# Minibinder design against a Cytophagales pyrophosphokinase

A protein surface that mixes exposed aromatic rings, charged side chains and a β-strand asks for several kinds of chemistry at once. A binder has to cover the nonpolar parts while giving polar groups new partners for the water they lose. Here a 65-residue minibinder faces such a site on 2-amino-4-hydroxy-6-hydroxymethyldihydropteridine pyrophosphokinase from Cytophagales.

Target sequence: MHICYLSLGSNLGKKQANLELALQEIKKDVGEVLRISSIYETEAWGIVSQDHYFNIVAEVSTPYFPLDVITKLLAIESRLGRIRDKKWESRIIDIDIIFYENFLITTDNLTIPHPFLEKRNFVLEPLNELNPDFIHPRLRKSIFQLTAECTDASWIKKQ

Starting binder: QTKEEVLEVFEALMAKIKPTLLEYLAKKKGLTGEERKKAAEEIDARYDSYYKIVAATGKIVLIVN

A model of the two together, with the target as the first chain:
Amino acid sequence: MHICYLSLGSNLGKKQANLELALQEIKKDVGEVLRISSIYETEAWGIVSQDHYFNIVAEVSTPYFPLDVITKLLAIESRLGRIRDKKWESRIIDIDIIFYENFLITTDNLTIPHPFLEKRNFVLEPLNELNPDFIHPRLRKSIFQLTAECTDASWIKKQ
Amino acid sequence: QTKEEVLEVFEALMAKIKPTLLEYLAKKKGLTGEERKKAAEEIDARYDSYYKIVAATGKIVLIVN
């Protein structure tokens, strides 16, 4: 089994319920959800009429290789989002892989660790709550250190 | 990190992941006999495709100790 950190976000409809549904699908298809962060409310960037995001981080134990995990997460997003190509709107749920063990992986469709995570407080704050001592395998800094150094001024509130 | 080193790390990783995944799926779905053998073959085929991607692209999969 392998430890994976996932970022979940929702900015449409019943945001907390959407996160809970996504966690249920992850438990079903991806692996065991070991821990989840508090919900963090964050501002929606670039869209004046859009509601704020609820963001969490989940620590998951999975038997799957990262290329399998991303395929499953995309399927979960599709099932929960019910988004059509003909309609432009924020997704009901976004699920991203932050870390998979201490691996460095780059393919056409997947980059792990998640790119620019060190510049996004909506990723770092929940992650720092769960595992401040985790060492970023490329940057060689703890999550606590990256959180302290983060210059993201976006509004964020732990619920 | 050379292409040969990347492939060696990747092969070692696959040797660990594939049997773990098979045991997980067999337990979760109650797979035995022919069903378990078919699942093992599907895992092998899928992970062989991942090996080919790594071999063709030279993309790095590292385990940082």

All structures and outcomes here are computed predictions, with nothing measured in the lab. Each step makes one mutation in the best design so far and is compared with that design.

## The first helix and the chain ends

F10R puts arginine in place of binder Phe10, which rests against target Phe65 from the first helix. Predicted affinity falls, and the variant has no reliable placement on the target. A charged, flexible side chain is probably a poor substitute for a ring against this aromatic surface.

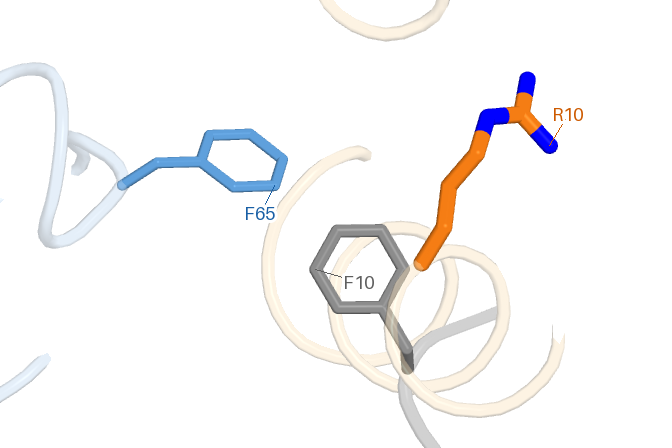
F10R near target Phe65, with the old side chain in gray, the new one in orange and the target residue in blue. Each close-up shows one of several predicted models, with close polar atoms joined by dashes; some don't hold up in repeat predictions, and the text doesn't count them.

K28E reverses the charge of binder Lys28, which hydrogen-bonds to the backbone of the target's own Lys28. The modelled interaction gets much weaker, leaving the binder's position uncertain. Glutamate cannot donate a hydrogen bond to a backbone carbonyl, and nearby target Asp29 may repel it.

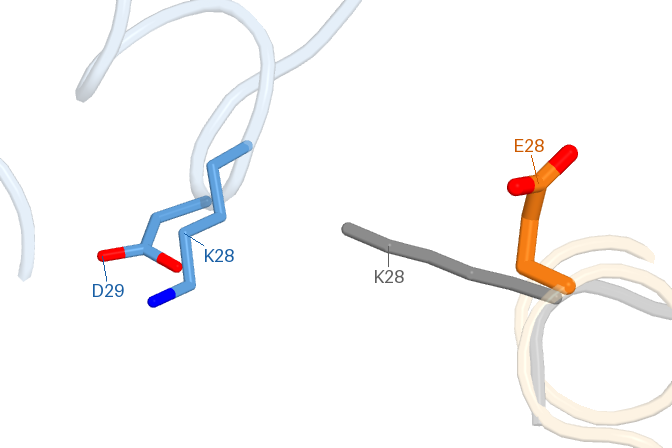
K28E laid onto the earlier design's pose, with target Lys28 and Asp29.

Q1M changes the binder's first residue, a loop glutamine with no lasting target contact. The mutation is predicted to weaken binding. No dependable complex emerges, and the contacts do not explain the loss.

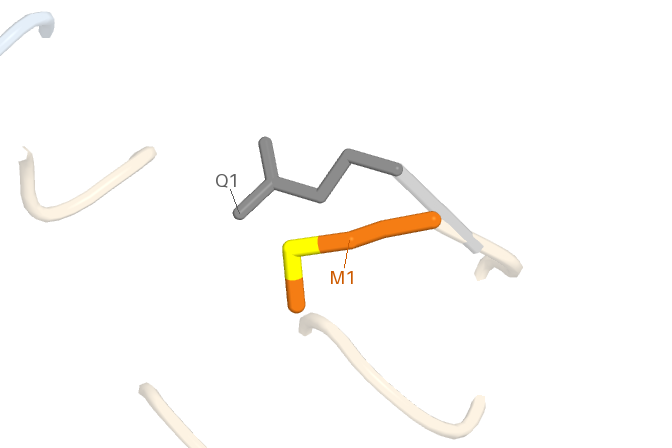
Q1M, with no target residue close enough to be drawn.

At the other end of the binder, N65L replaces an asparagine that only grazes target Asn102. Predicted affinity falls sharply, and the bound arrangement becomes unclear. Leucine may be ill suited to a polar neighbor, though so light a contact hardly accounts for so large an effect.

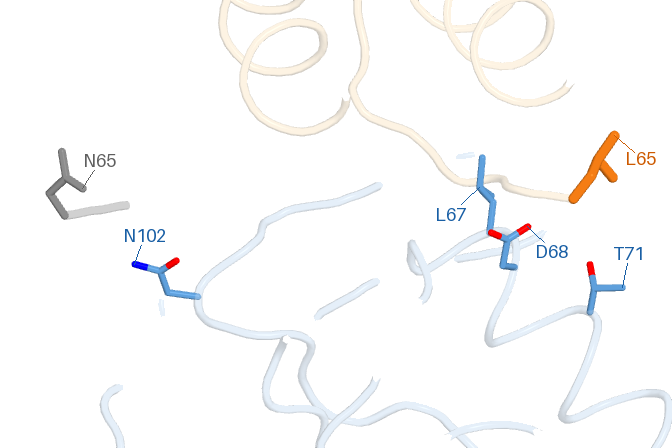
N65L laid onto the earlier design's pose, with target Leu67, Asp68, Thr71 and Asn102.

## The second helix opposite target Asp68

Binder Arg46 lies against target Asp68 and forms a salt bridge with it; R46V substitutes a short, branched side chain. This is predicted to weaken binding greatly, and the variant cannot be placed with confidence. The likely cause is that valine has neither the reach nor the charge to pair with the carboxylate.

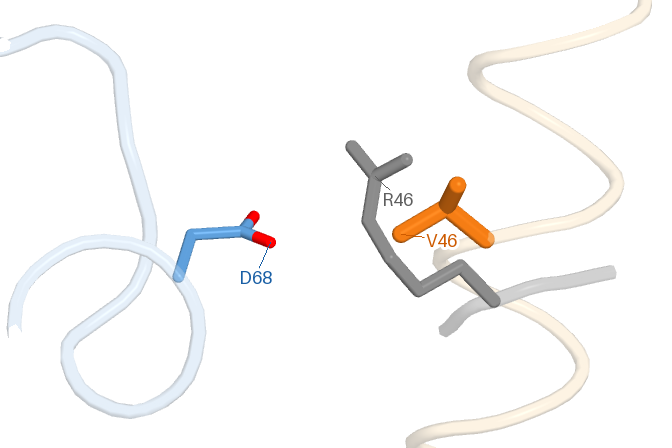
R46V beside target Asp68.

R46M exchanges the same salt-bridging arginine for a long but neutral side chain. Again the modelled interaction gets much weaker, with no well-defined complex. Taken with valine, this suggests that length alone cannot stand in for arginine's charged, hydrogen-bonding tip.

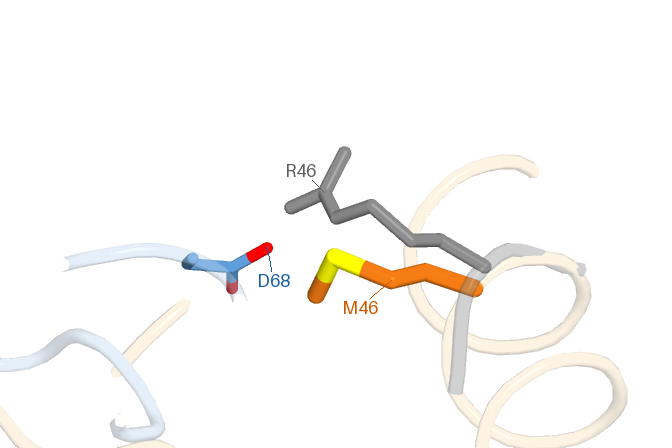
R46M laid onto the earlier design's pose, with target Asp68.

## The loops flanking the binder's strand

V64D alters binder Val64, which touches target Pro137 and makes a backbone hydrogen bond to target Asn102. Predicted affinity stays about the same, so the starting binder remains the best design so far. The new aspartate only brushes target Asn102 and Arg140. A weak attraction to that arginine may offset the contacts given up.

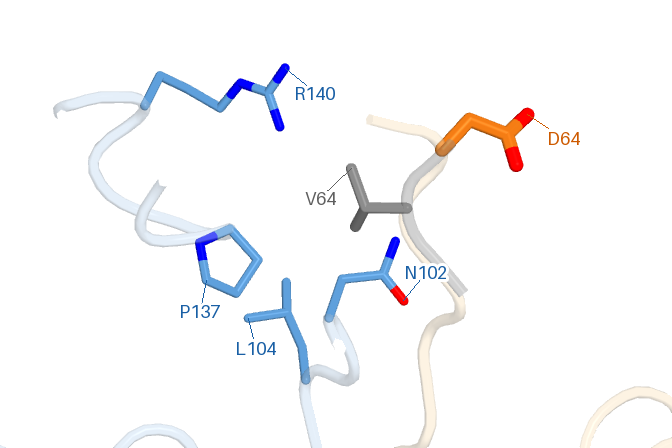
V64D among target Asn102, Leu104, Pro137 and Arg140.

G58P places proline in the loop before the binder's strand, where Gly58 makes no steady contact with the target. Predicted affinity rises, and the mutation is carried forward. Pro58 also stays clear of the target, but binder Val61 gains a backbone-to-backbone hydrogen bond with target Thr106, binder Leu62 meets target Ile105, and binder Phe10 reaches target Leu67. Meanwhile target Phe65 loses its packing with binder Met14 and its backbone hydrogen bond from binder Tyr47, and binder Arg46 keeps only its salt bridge to target Asp68. Proline restricts the backbone, so it may hold the strand in a better position for pairing.

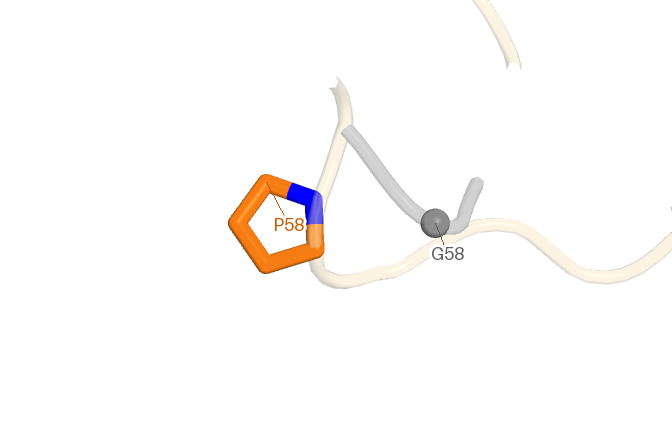
G58P, with the old binder laid onto the new pose and no target residue close enough to be drawn.

## The helical face over target Tyr64 to Asp68

Y47W enlarges binder Tyr47, which sits against target Phe65 and Asp68 and hydrogen-bonds to the latter. The modelled interaction is essentially unchanged, and tyrosine is retained. Trp47 scarcely reaches Asp68. Elsewhere, binder Met14, Thr20 and Arg46 gain packing with target Phe65, Met1 and Asp68 respectively, while binder Phe10 leaves target Leu67. These gains and losses may roughly cancel.

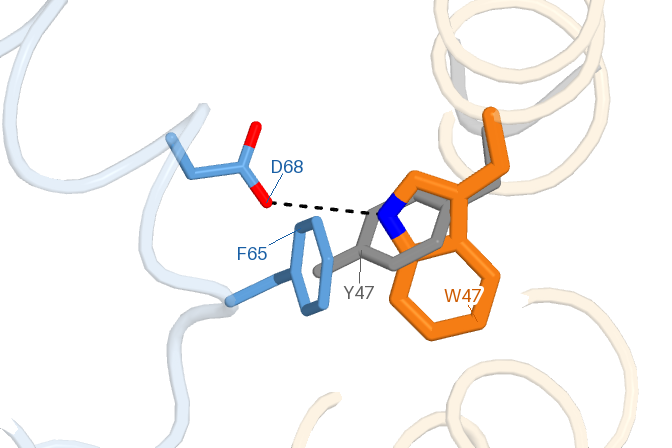
Y47W with target Phe65 and Asp68.

Y47R trades that same tyrosine, with its ring and its hydrogen bond to target Asp68, for a positive charge. Predicted affinity drops steeply, and no trustworthy pose remains. Since tryptophan is tolerated without the hydrogen bond, aromatic bulk seems to matter here, perhaps for the binder's own packing.

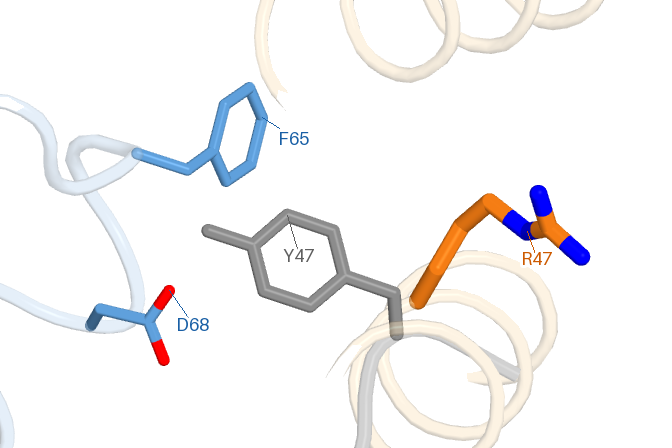
Y47R with target Phe65 and Asp68.

In the first helix, L25F replaces binder Leu25, which just skims target Tyr64. The modelled interaction gets weaker. Phe25 engages Tyr64 no more closely, while binder Met14 regains target Phe65 and binder Phe10 loses target Leu67. The larger ring may nudge the helix, but the contacts give no clear explanation.

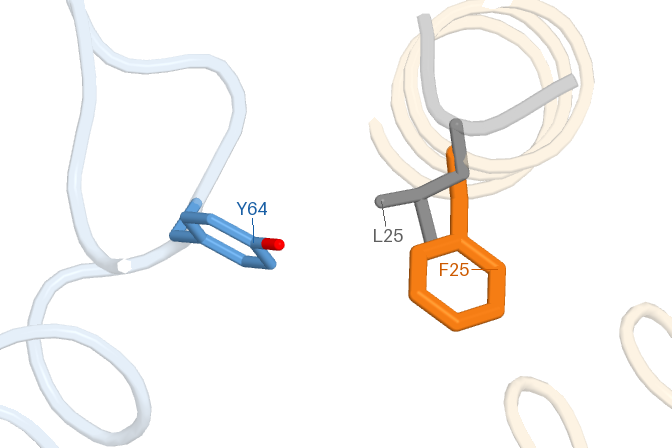
L25F next to target Tyr64.

R46P puts proline into the second helix at the arginine that pairs with target Asp68. It is predicted to weaken binding severely, and the binder has no convincing position on the target. Besides removing the charge, proline lacks the backbone NH that a helix uses for hydrogen bonding, so it may also distort the fold.

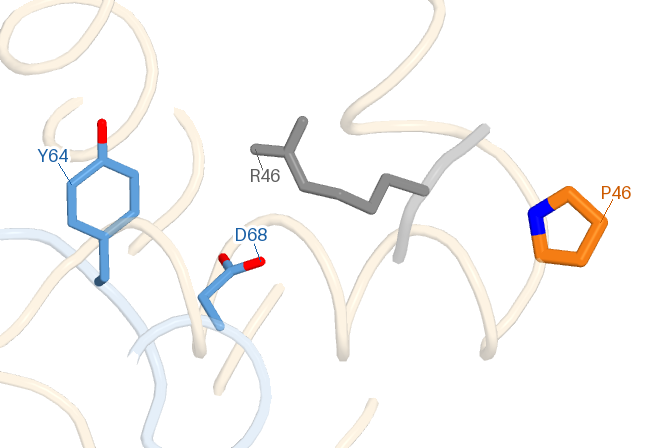
R46P laid onto the earlier design's pose, with target Tyr64 and Asp68.

Further along that helix, V54L lengthens binder Val54, which is in faint contact with target Leu67. Predicted affinity rises greatly, and V54L joins G58P in the best design so far. Leu54 itself only grazes target Thr107. Binder Val61 now packs against target Thr106 and binder Arg46 against target Asp68, while binder Phe10 parts from target Leu67. Leucine favors helices more than valine does and may seat the helix and strand better, which would make the benefit mostly indirect.

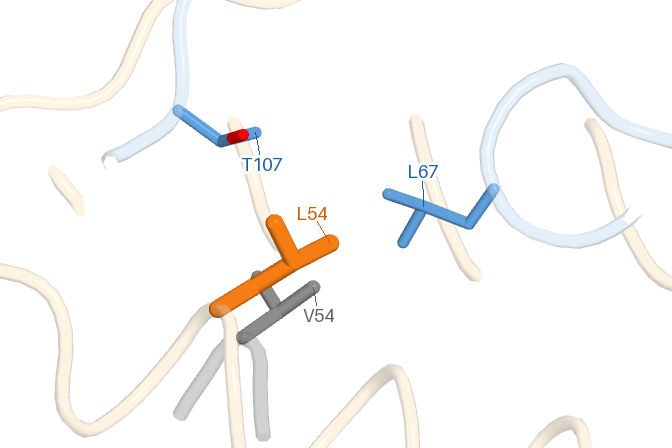
V54L with target Leu67 and Thr107.

R46Y brings an aromatic ring to binder position 46, where arginine again has both packing and a salt bridge with target Asp68. The modelled interaction gets weaker. Tyr46 finds no stable partner on the target, although binder Leu54 settles against target Leu67. As with the other replacements here, loss of the charge pair is the likely cost.

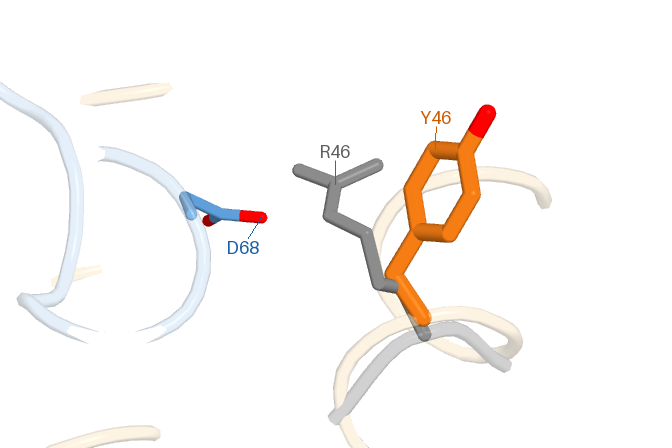
R46Y beside target Asp68.

L21I moves the side-chain branch point of binder Leu21, which covers target Pro63 and Tyr64. Predicted affinity holds about level, and leucine stays. Ile21 covers the same residues, and binder Thr20 adds a contact with Pro63. This patch appears to accept either shape of a medium-sized hydrophobic side chain.

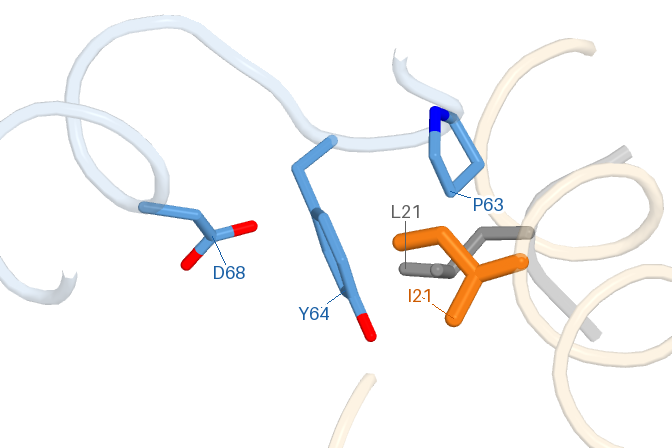
L21I with target Pro63, Tyr64 and Asp68.

## The C-terminus beside target Asn102

N65D makes the binder's last side chain acidic. In the best design so far, Asn65 rests on target Asn102 and hydrogen-bonds to its backbone. The mutation is predicted to leave binding much as it is, and it is not kept. Asp65 retains only a light touch on Asn102, so the hydrogen bond seems dispensable. Polarity may matter more, although the contrasting leucine mutation is made in an earlier design.

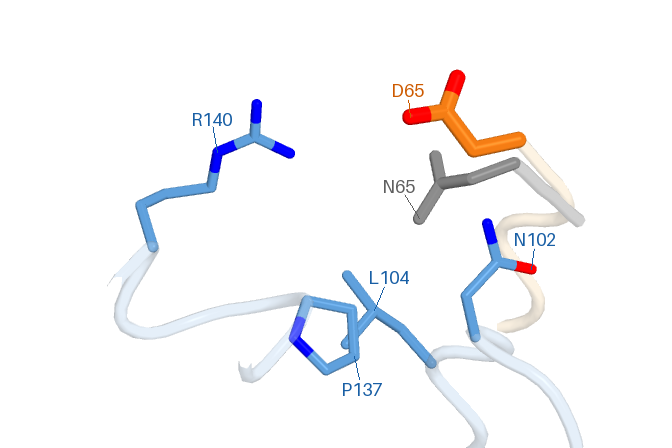
N65D among target Asn102, Leu104, Pro137 and Arg140.

## The whole interface

The best design overall is G58P+V54L, with a predicted affinity far above that of the start.

Final binder: QTKEEVLEVFEALMAKIKPTLLEYLAKKKGLTGEERKKAAEEIDARYDSYYKILAATPKIVLIVN

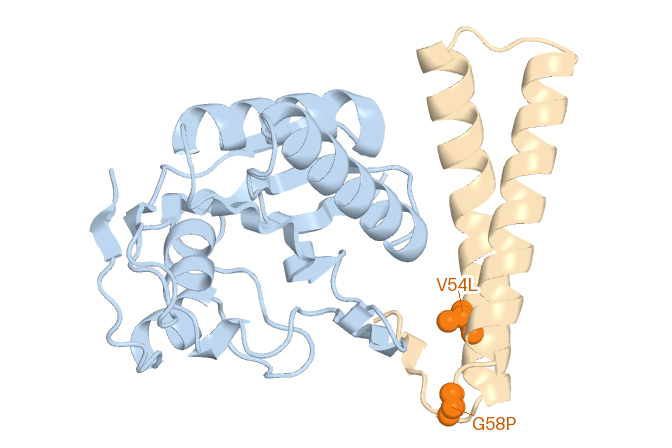
The final complex, with the target in pale blue, the binder in pale orange and the side chains changed by G58P+V54L as orange spheres.

The predictions favor a hydrophobic first helix over the target's nonpolar patch. Binder Phe10, Leu13, Met14 and Ile17 gather around target Phe65, while binder Thr20, Leu21 and Tyr24 cover target Met1, Pro63 and Tyr64. Isoleucine serves about equally at binder position 21, but arginine at 10 and phenylalanine at 25 are disfavored.

Among the polar contacts, the models favor lysine over glutamate at binder position 28, facing the target backbone. Target Asp68 takes a hydrogen bond from binder Tyr50 and a salt bridge from binder Arg46, and every neutral replacement tried for that arginine lowers predicted affinity. Binder position 47 does far better as an aromatic residue than as arginine, though it is not a main contact in the final model.

Binder Val61 and Ile63 pair through their backbones with target Thr106 and Leu104, and binder Leu62 lies against target Ile105. Proline at 58 and leucine at 54 are favored, probably because they support this strand, even though they have little or no target contact themselves. At the binder's ends, the predictions tolerate aspartate at 64 or 65 and disfavor leucine at 65 and methionine at 1.